Biochemist: The target is small ribosomal subunit protein bS6 from Trichormus variabilis: MSTVYETLYILRPDLTDEQVELAIAKYQNLLQEQGATDIEVQNRGKRRLAYEIKKQRDGFYVQFNYNAPGKAIAILERAMRLSEEVIRYLTVKQEVTKEKEDKVAVTA

The starting binder is a nanobody: EVQLVESGGGVVQPGGSLRLSCAASGFTIDNSSMYWYRQAAGIERELIASISRKDNIEYVDSVKGRFTISRDNSENTMYLQMNSLRAEDTGLYYCAAFRRSSKYGTYTRLRLYWGQGTLVTVSS

The predicted pose of the binder on its target:
């Protein structure tokens, strides 16, 4: 059984594309150092969300999907919390289902 | 399949020069941000030079003025010219690159790829 995580984070909207890519590289390297594998990155680009809440939601939205030991999440989120460039983050643990094994058994 | 292969490392005396190459296959580098990292024994890998998709170049202070990053899109290869080498430049040098894909609608799928590294030893 593997432990699959998804982390969505928002970078400040005033970063250049180059700075966004450097931040992505920084966090991917951090996860790899902590034992993460199969890291997939979705750069969703600069987005603007209009909300009644005064906190700005504008920024560069990046999604990581990866397998990792549980303690890697705490290390990643601490790095993001202490950073100057990440304004929000959320990590969701995803259970590996037996859906893949069931499909193989049915087709075999 | 994406590969990055570094070459050009070796043993050189202090004050000497080396030119590292990072040959890419499985993608073209012309729209890719690329990086040189180095790792000395017992230390985490550190970024030393970057070249953006738009050819904006940055160096860390310890190599600025001595190292020059460049790329040749026709050869699909990035280079690091290292001059005035010092003992503290000894380490394993990695290249890294983003591969971009826009397969999923309004977002770009990225993956950072790493080479296996090339060893640079500066000693007499």
């Amino acid at each position: 059984m593997s432990t699959v995580y998804e982390t969505l984070y928002i970078l400040r909207p005033d970063l250049t594309d180059e700075q966004v890519e450097l931040a992505i590289a920084k966090y991917q390297n951090l996860l790899q150092e902590q034992g993460a594998t199969d890291i997939e990155v979705q750069n969703r680009g600069k987005r603007r969300l209009a909300y009644e809440i005064k906190k700005q939601r504008d920024g560069f939205y990046v999604q990581f999907n990866y397998n990792a030991p549980g303690k890697a999440i705490a290390i990643l989120e601490r790095a993001m919390r202490l950073s100057e460039e990440v304004i929000r983050y959320l990590t969701v643990k995803q259970e590996v289902t037996k859906e893949k094994e069931d499909k193989v058994a049915v087709t075999a | 399949e994406v590969q990055l292969v570094e070459s050009g490392g070796g043993v050189v005396q202090p004050g000497g020069s080396l030119r590292l190459s990072c040959a890419a296959s499985g993608f073209t580098i012309d729209n890719s941000s690329m990086y040189w990292y180095r790792q000395a024994a017992g230390i985490e890998r550190e970024l030393i030079a970057s070249i953006s998709r738009k050819d904006n170049i940055e160096y860390v202070d310890s190599v600025k003025g001595r190292f020059t990053i460049s790329r040749d899109n026709s050869e699909n290869t990035m280079y690091l010219q290292m001059n005035s080498l010092r003992a503290e430049d000894t380490g394993l040098y990695y290249c890294a690159a983003f591969r971009r894909s826009s397969k999923y609608g309004t977002y770009t799928r990225l993956r950072l790829y790493w080479g296996q590294g090339t060893l640079v030893t500066v000693s007499s």

Where do they meet?

Structural biologist: The nanobody covers a target helix, from Glu18 to Glu33, while its CDR3 loop pairs with the strand from Glu40 to Gly45. Numbering is sequential along each chain, with no antibody scheme. All structures and binding effects here are predictions, so experiments might show something different.

Biochemist: The first trial is L110Y. What does that leucine do?

Structural biologist: It rests against the target's Val41, and their backbones hydrogen-bond. The swap reduces predicted binding, so the start remains our template, the best design so far. No reliable pose emerges; tyrosine may be too bulky beside the paired strand.

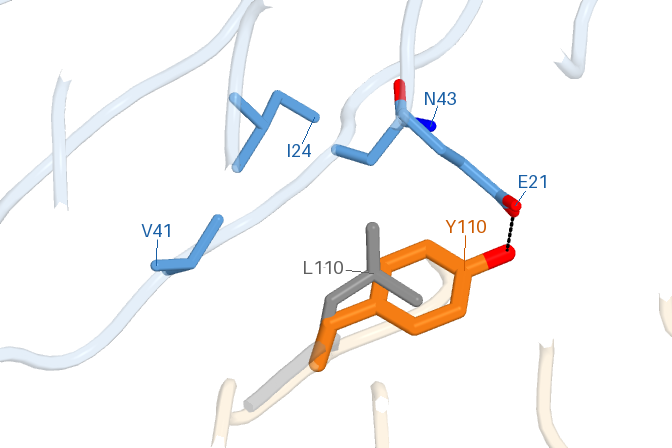
L110Y near the target's Val41 and Asn43, with the old side chain gray, the new one orange and target residues blue. Dashes in these pictures mark polar contacts in a single prediction; some don't hold up in repeat predictions, and the text doesn't count them.

Biochemist: What about R53N, F98L, Y107R and R109E together?

Structural biologist: The binder's Arg53 and Arg109 form salt bridges with the target's Glu21 and Glu40, respectively. Phe98 covers target residues Glu21, Ile24 and Ala25, and Tyr107 lies against Gln42 and Arg44. The set is predicted to be harmful. Its placement is uncertain; Glu109 might repel Glu40, but no swap can be singled out.

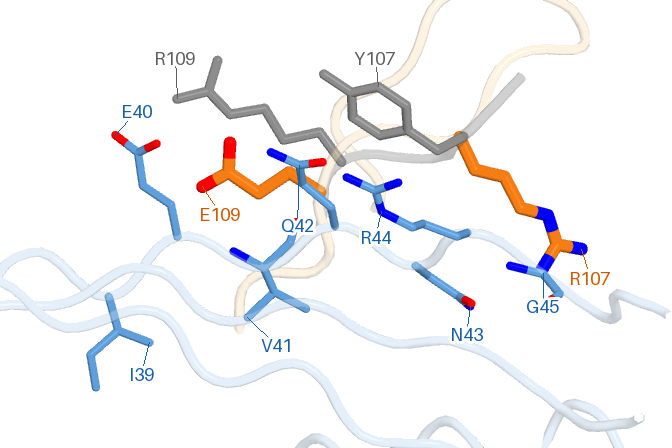
Y107R and R109E overlaid on the template's pose, near the target's Glu40, Gln42 and Arg44.

Biochemist: And Y107V alone, replacing that ring against the target's Gln42 and Arg44?

Structural biologist: Predicted binding is improved, and Val107 enters the template. It keeps the Arg44 contact. Valine branches at its beta carbon, which favors an extended backbone and may suit strand pairing.

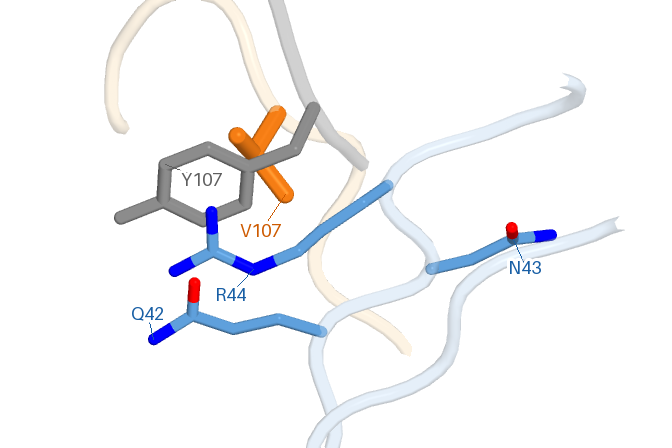
Y107V beside the target's Gln42, Asn43 and Arg44.

Biochemist: How does Y35V fare in CDR1?

Structural biologist: Tyr35 leans on the target's Leu22. Replacing it sharply reduces predicted binding and leaves no dependable pose. Valine is probably too short to reach that hydrophobic patch.

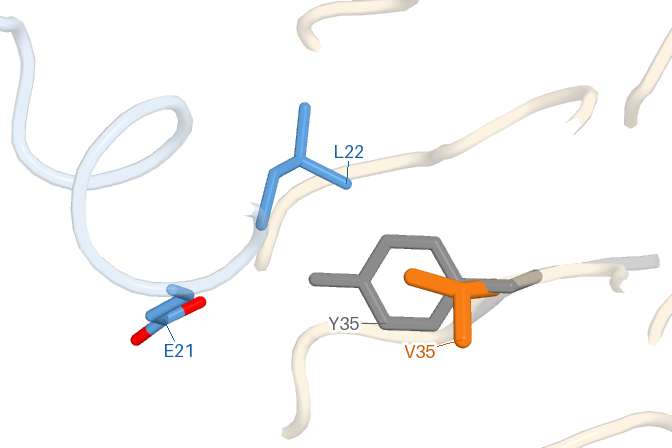
Y35V near the target's Glu21 and Leu22.

Biochemist: What does R53Y do in CDR2?

Structural biologist: In this template, Arg53 forms salt bridges with the target's Asp17 and Glu21. The swap is predicted to be helpful and is kept. Tyr53 lies against Glu21, so ring packing may be worth more here than charge pairs that compete with water.

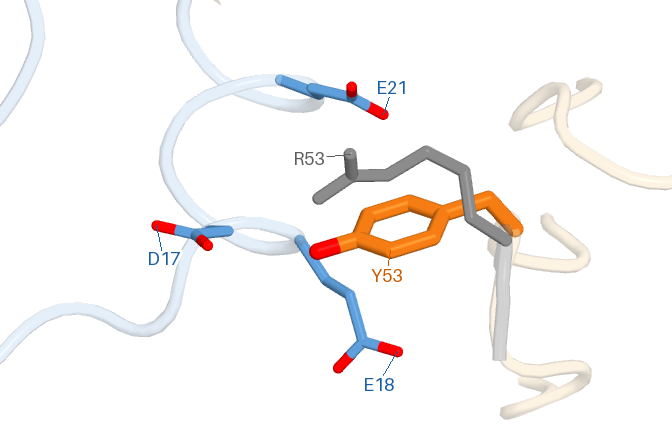
R53Y beside the target's Asp17, Glu18 and Glu21.

Biochemist: What happens with V107S?

Structural biologist: Val107 now only grazes the target's Asn43 and Arg44. With serine, predicted binding is reduced, so valine stays. Ser107 makes no lasting contact, and the binder's Leu47 loses the target's Leu22. Losing the branch may loosen the loop.

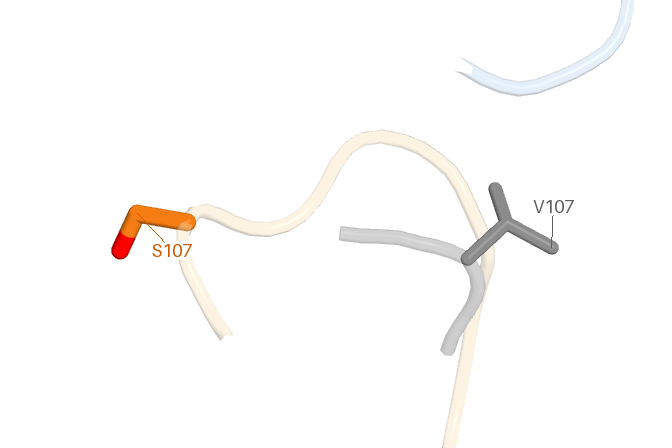
V107S with the template overlaid on the new pose and no target residue close enough to draw.

Biochemist: Suppose we combine S33K, V107L, T108S and R111W?

Structural biologist: Ser33 hydrogen-bonds to the target's Glu21, Val107 and Thr108 brush the strand, and Arg111 has no steady partner. The combination is predicted to be very harmful. Without a trustworthy pose, the cause stays unresolved.

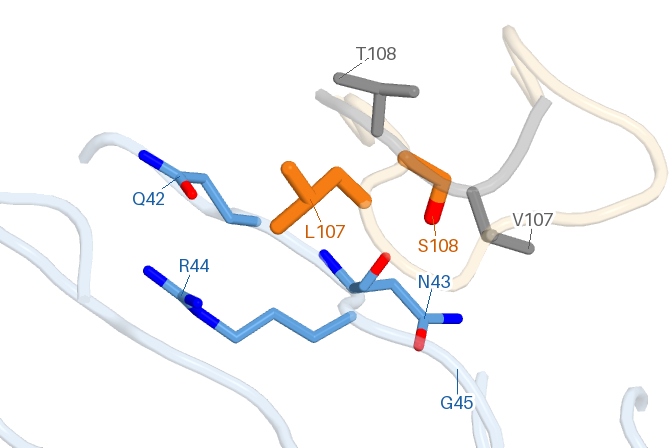
V107L and T108S overlaid on the template's pose, along the target's Gln42 to Gly45.

Biochemist: And S52N, F98R, V107N and R111H?

Structural biologist: Ser52 hydrogen-bonds to the target's Glu18 and Phe98 covers the helix, while Val107 and Arg111 make little or no contact. Predicted binding is greatly reduced, with no settled placement. Burying arginine against the target's Ile24 and Ala25 could be costly, though this trial cannot isolate that.

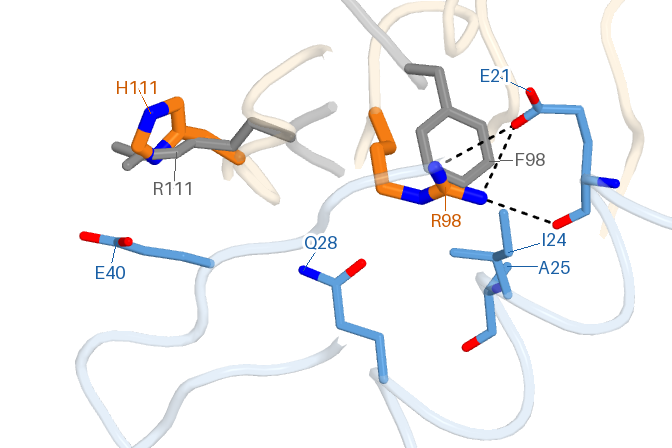
F98R and R111H near the target's Glu21, Ile24, Ala25 and Glu40.

Biochemist: How about N56S, F98L, V107T and L112V?

Structural biologist: Asn56 hydrogen-bonds to the target's Glu18, Leu112 touches its Ala25 and Gln28, and Phe98 and Val107 sit as before. Predicted binding is greatly improved, and all four swaps join the template.

Ser56 only skims Glu18, and Leu98 packs against Glu21. Thr107 meets the target's Gln42 and Arg44, while Val112 keeps leucine's partners and adds a backbone hydrogen bond to Gln28. Elsewhere, the binder's Tyr35 bonds to Glu21, its Arg111 gains a salt bridge with the target's Asp38, and its Glu44 no longer sits near the target's like-charged Glu33. Smaller side chains may let the binder seat better, but the credit belongs to the set.

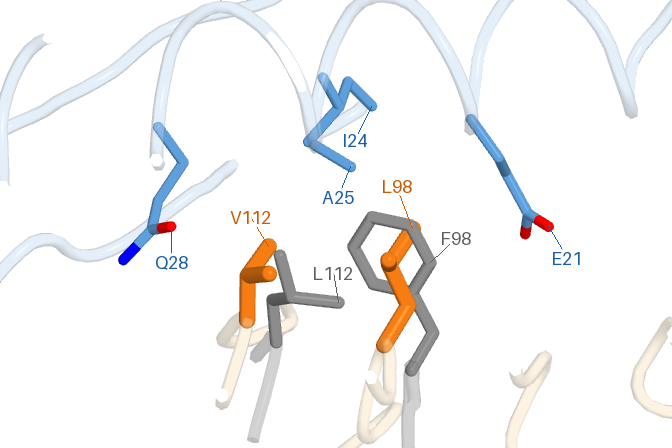
F98L and L112V against the target's Glu21, Ile24, Ala25 and Gln28.

Biochemist: Then V112S, at that contact with the target's Ala25 and Gln28?

Structural biologist: It is predicted to be strongly harmful. Ser112 hydrogen-bonds to Gln28 and pairs backbones with the target's Ile39, but the binder's Tyr35, Leu98 and Trp114 lose their respective packing on Leu22, Glu21 and Ala25. The new contacts apparently cannot replace a snug nonpolar fit.

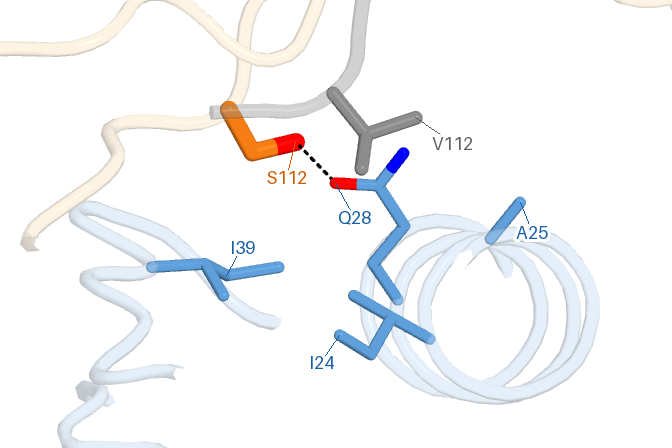
V112S near the target's Ala25, Gln28 and Ile39.

Biochemist: What of L110N, where leucine still sits on the target's Val41?

Structural biologist: Predicted binding is much reduced, and the pose is uncertain. Since tyrosine also does poorly, this spot seems to prefer a medium-sized aliphatic side chain.

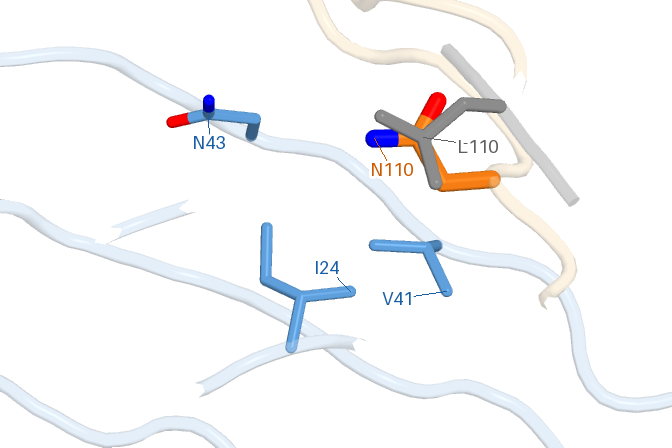
L110N overlaid on the template's pose, near the target's Ile24, Val41 and Asn43.

Biochemist: V112T puts a similar shape against the target's Ala25 and Gln28. What follows?

Structural biologist: A large reduction in predicted binding. Thr112 touches and hydrogen-bonds to Gln28 but loses Ala25, and the binder's Arg111 loses its salt bridges. Threonine trades a methyl for a hydroxyl, which points to polarity as the problem.

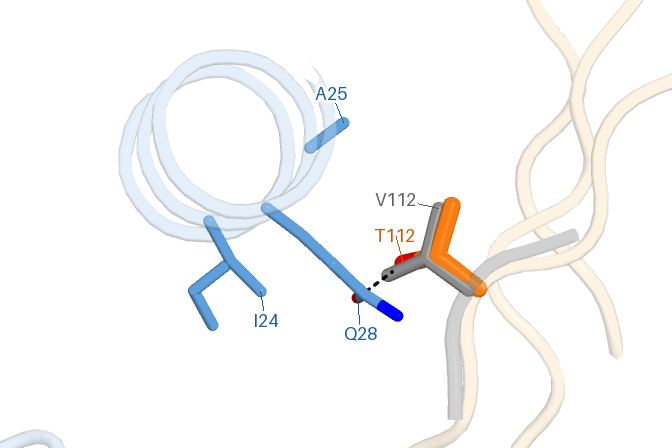
V112T beside the target's Ile24, Ala25 and Gln28.

Biochemist: And S33A, at the serine bonded to the target's Glu21?

Structural biologist: That swap is predicted to be very harmful. Alanine lacks the hydroxyl and scarcely reaches Glu21. The binder's Tyr35 also loses its bond there, and Arg111 parts from the target's Asp38, suggesting that serine helps position the wider interface.

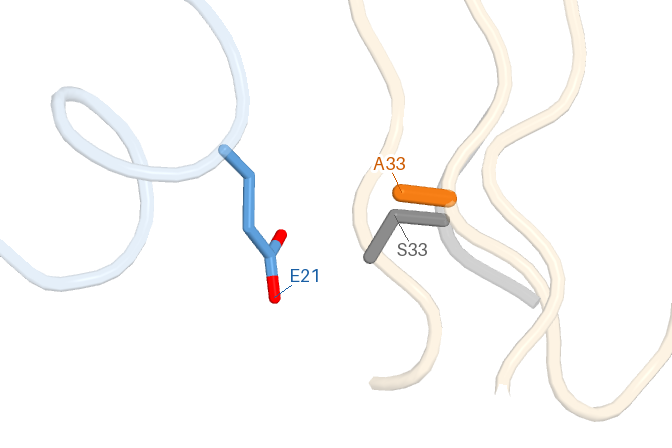
S33A beside the target's Glu21.

Biochemist: What does T108Y change?

Structural biologist: Thr108 pairs its backbone with that of the target's Asn43. Tyrosine greatly reduces predicted binding, and no clear pose remains. A large ring may disturb the pairing.

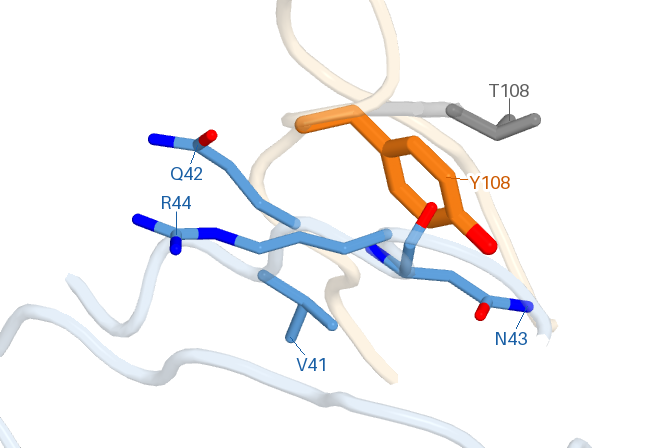
T108Y overlaid on the template's pose, along the target's Val41 to Arg44.

Biochemist: How does V112N do in valine's place on the target's Ala25 and Gln28?

Structural biologist: It is predicted to be highly harmful. Its contacts cannot be assigned reliably, but the results for serine, threonine and asparagine all suggest that this position needs a nonpolar side chain.

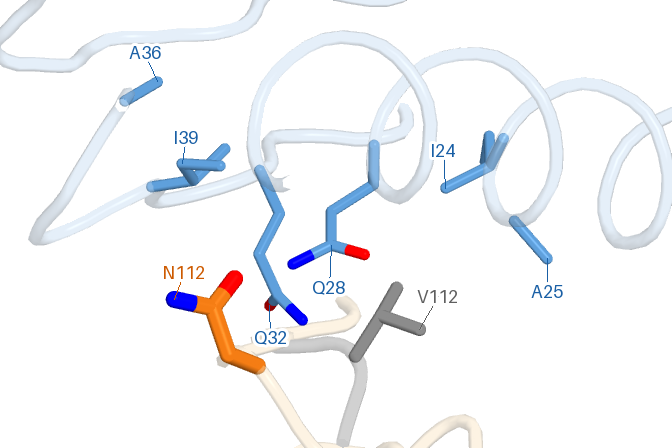
V112N overlaid on the template's pose, near the target's Ala25, Gln28 and Ile39.

Biochemist: And R111T?

Structural biologist: Arg111 now forms salt bridges with the target's Asp38 and Glu40. Predicted binding is sharply reduced by the swap. Thr111 finds no stable partner, and the binder's Val112 loses its bond to Gln28. Arginine's reach and charge probably both matter.

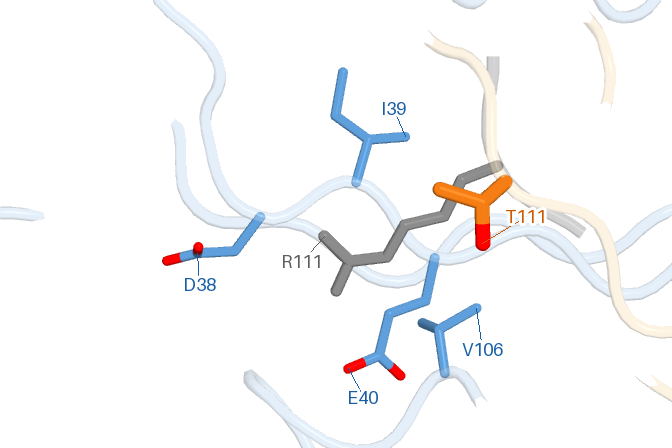
R111T near the target's Asp38, Ile39 and Glu40.

Biochemist: What about T107E, R109M, R111A and V112N together?

Structural biologist: Thr107 rests on the target's Gln42 and Arg44, Arg109 grazes its Val41 and Gln42, Arg111 holds the acidic pair, and Val112 meets the helix. The set is predicted to be very harmful and yields no convincing pose. V112N does comparable harm alone, so the other swaps' roles are unclear.

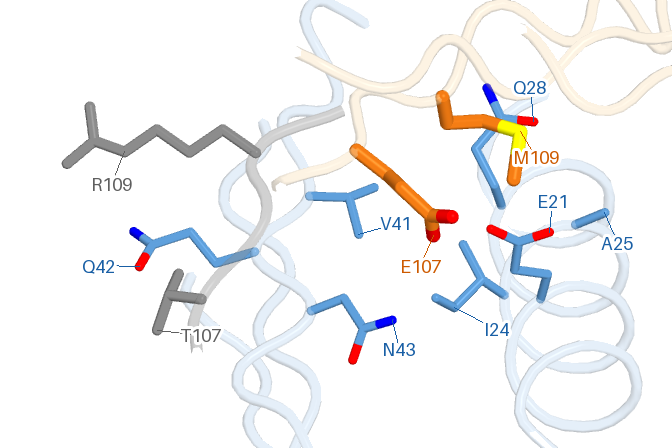
T107E and R109M overlaid on the template's pose, near the target's Val41, Gln42 and Asn43.

Biochemist: Which design is best overall?

Structural biologist: The template carrying R53Y, N56S, F98L, Y107T and L112V relative to the start. Its predicted binding is greatly improved, and its interface is confidently modelled: EVQLVESGGGVVQPGGSLRLSCAASGFTIDNSSMYWYRQAAGIERELIASISYKDSIEYVDSVKGRFTISRDNSENTMYLQMNSLRAEDTGLYYCAALRRSSKYGTTTRLRVYWGQGTLVTVSS

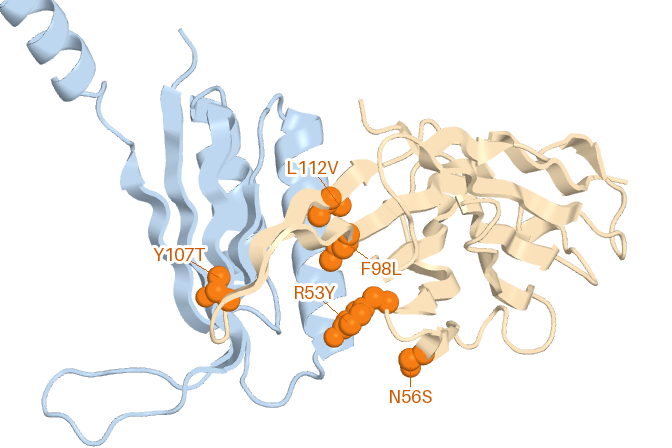
The final complex, with the target pale blue, the binder pale orange and side chains that differ from the start as orange spheres.

Biochemist: So what does this target want from a binder?

Structural biologist: Along the strand, the predictions favor backbone pairing through the binder's Thr108 and aliphatic Leu110, a small beta-branched residue at 107, and Arg111 reaching the target's Asp38 and Glu40.

On the helix, they favor surrounding the target's Glu21 with hydroxyls from Ser33 and Tyr35, positive charge from Arg100 and packing from Leu98, with tyrosine preferred over arginine at binder position 53. The binder's Tyr35 and Leu47 cover Leu22, and its Val112 and Trp114 cover Ala25.

In the binder, they disfavor polar side chains at 112, tyrosine at 108 or 110, asparagine at 110, serine at 107, and removing Ser33's hydroxyl, Tyr35's ring or Arg111's charge.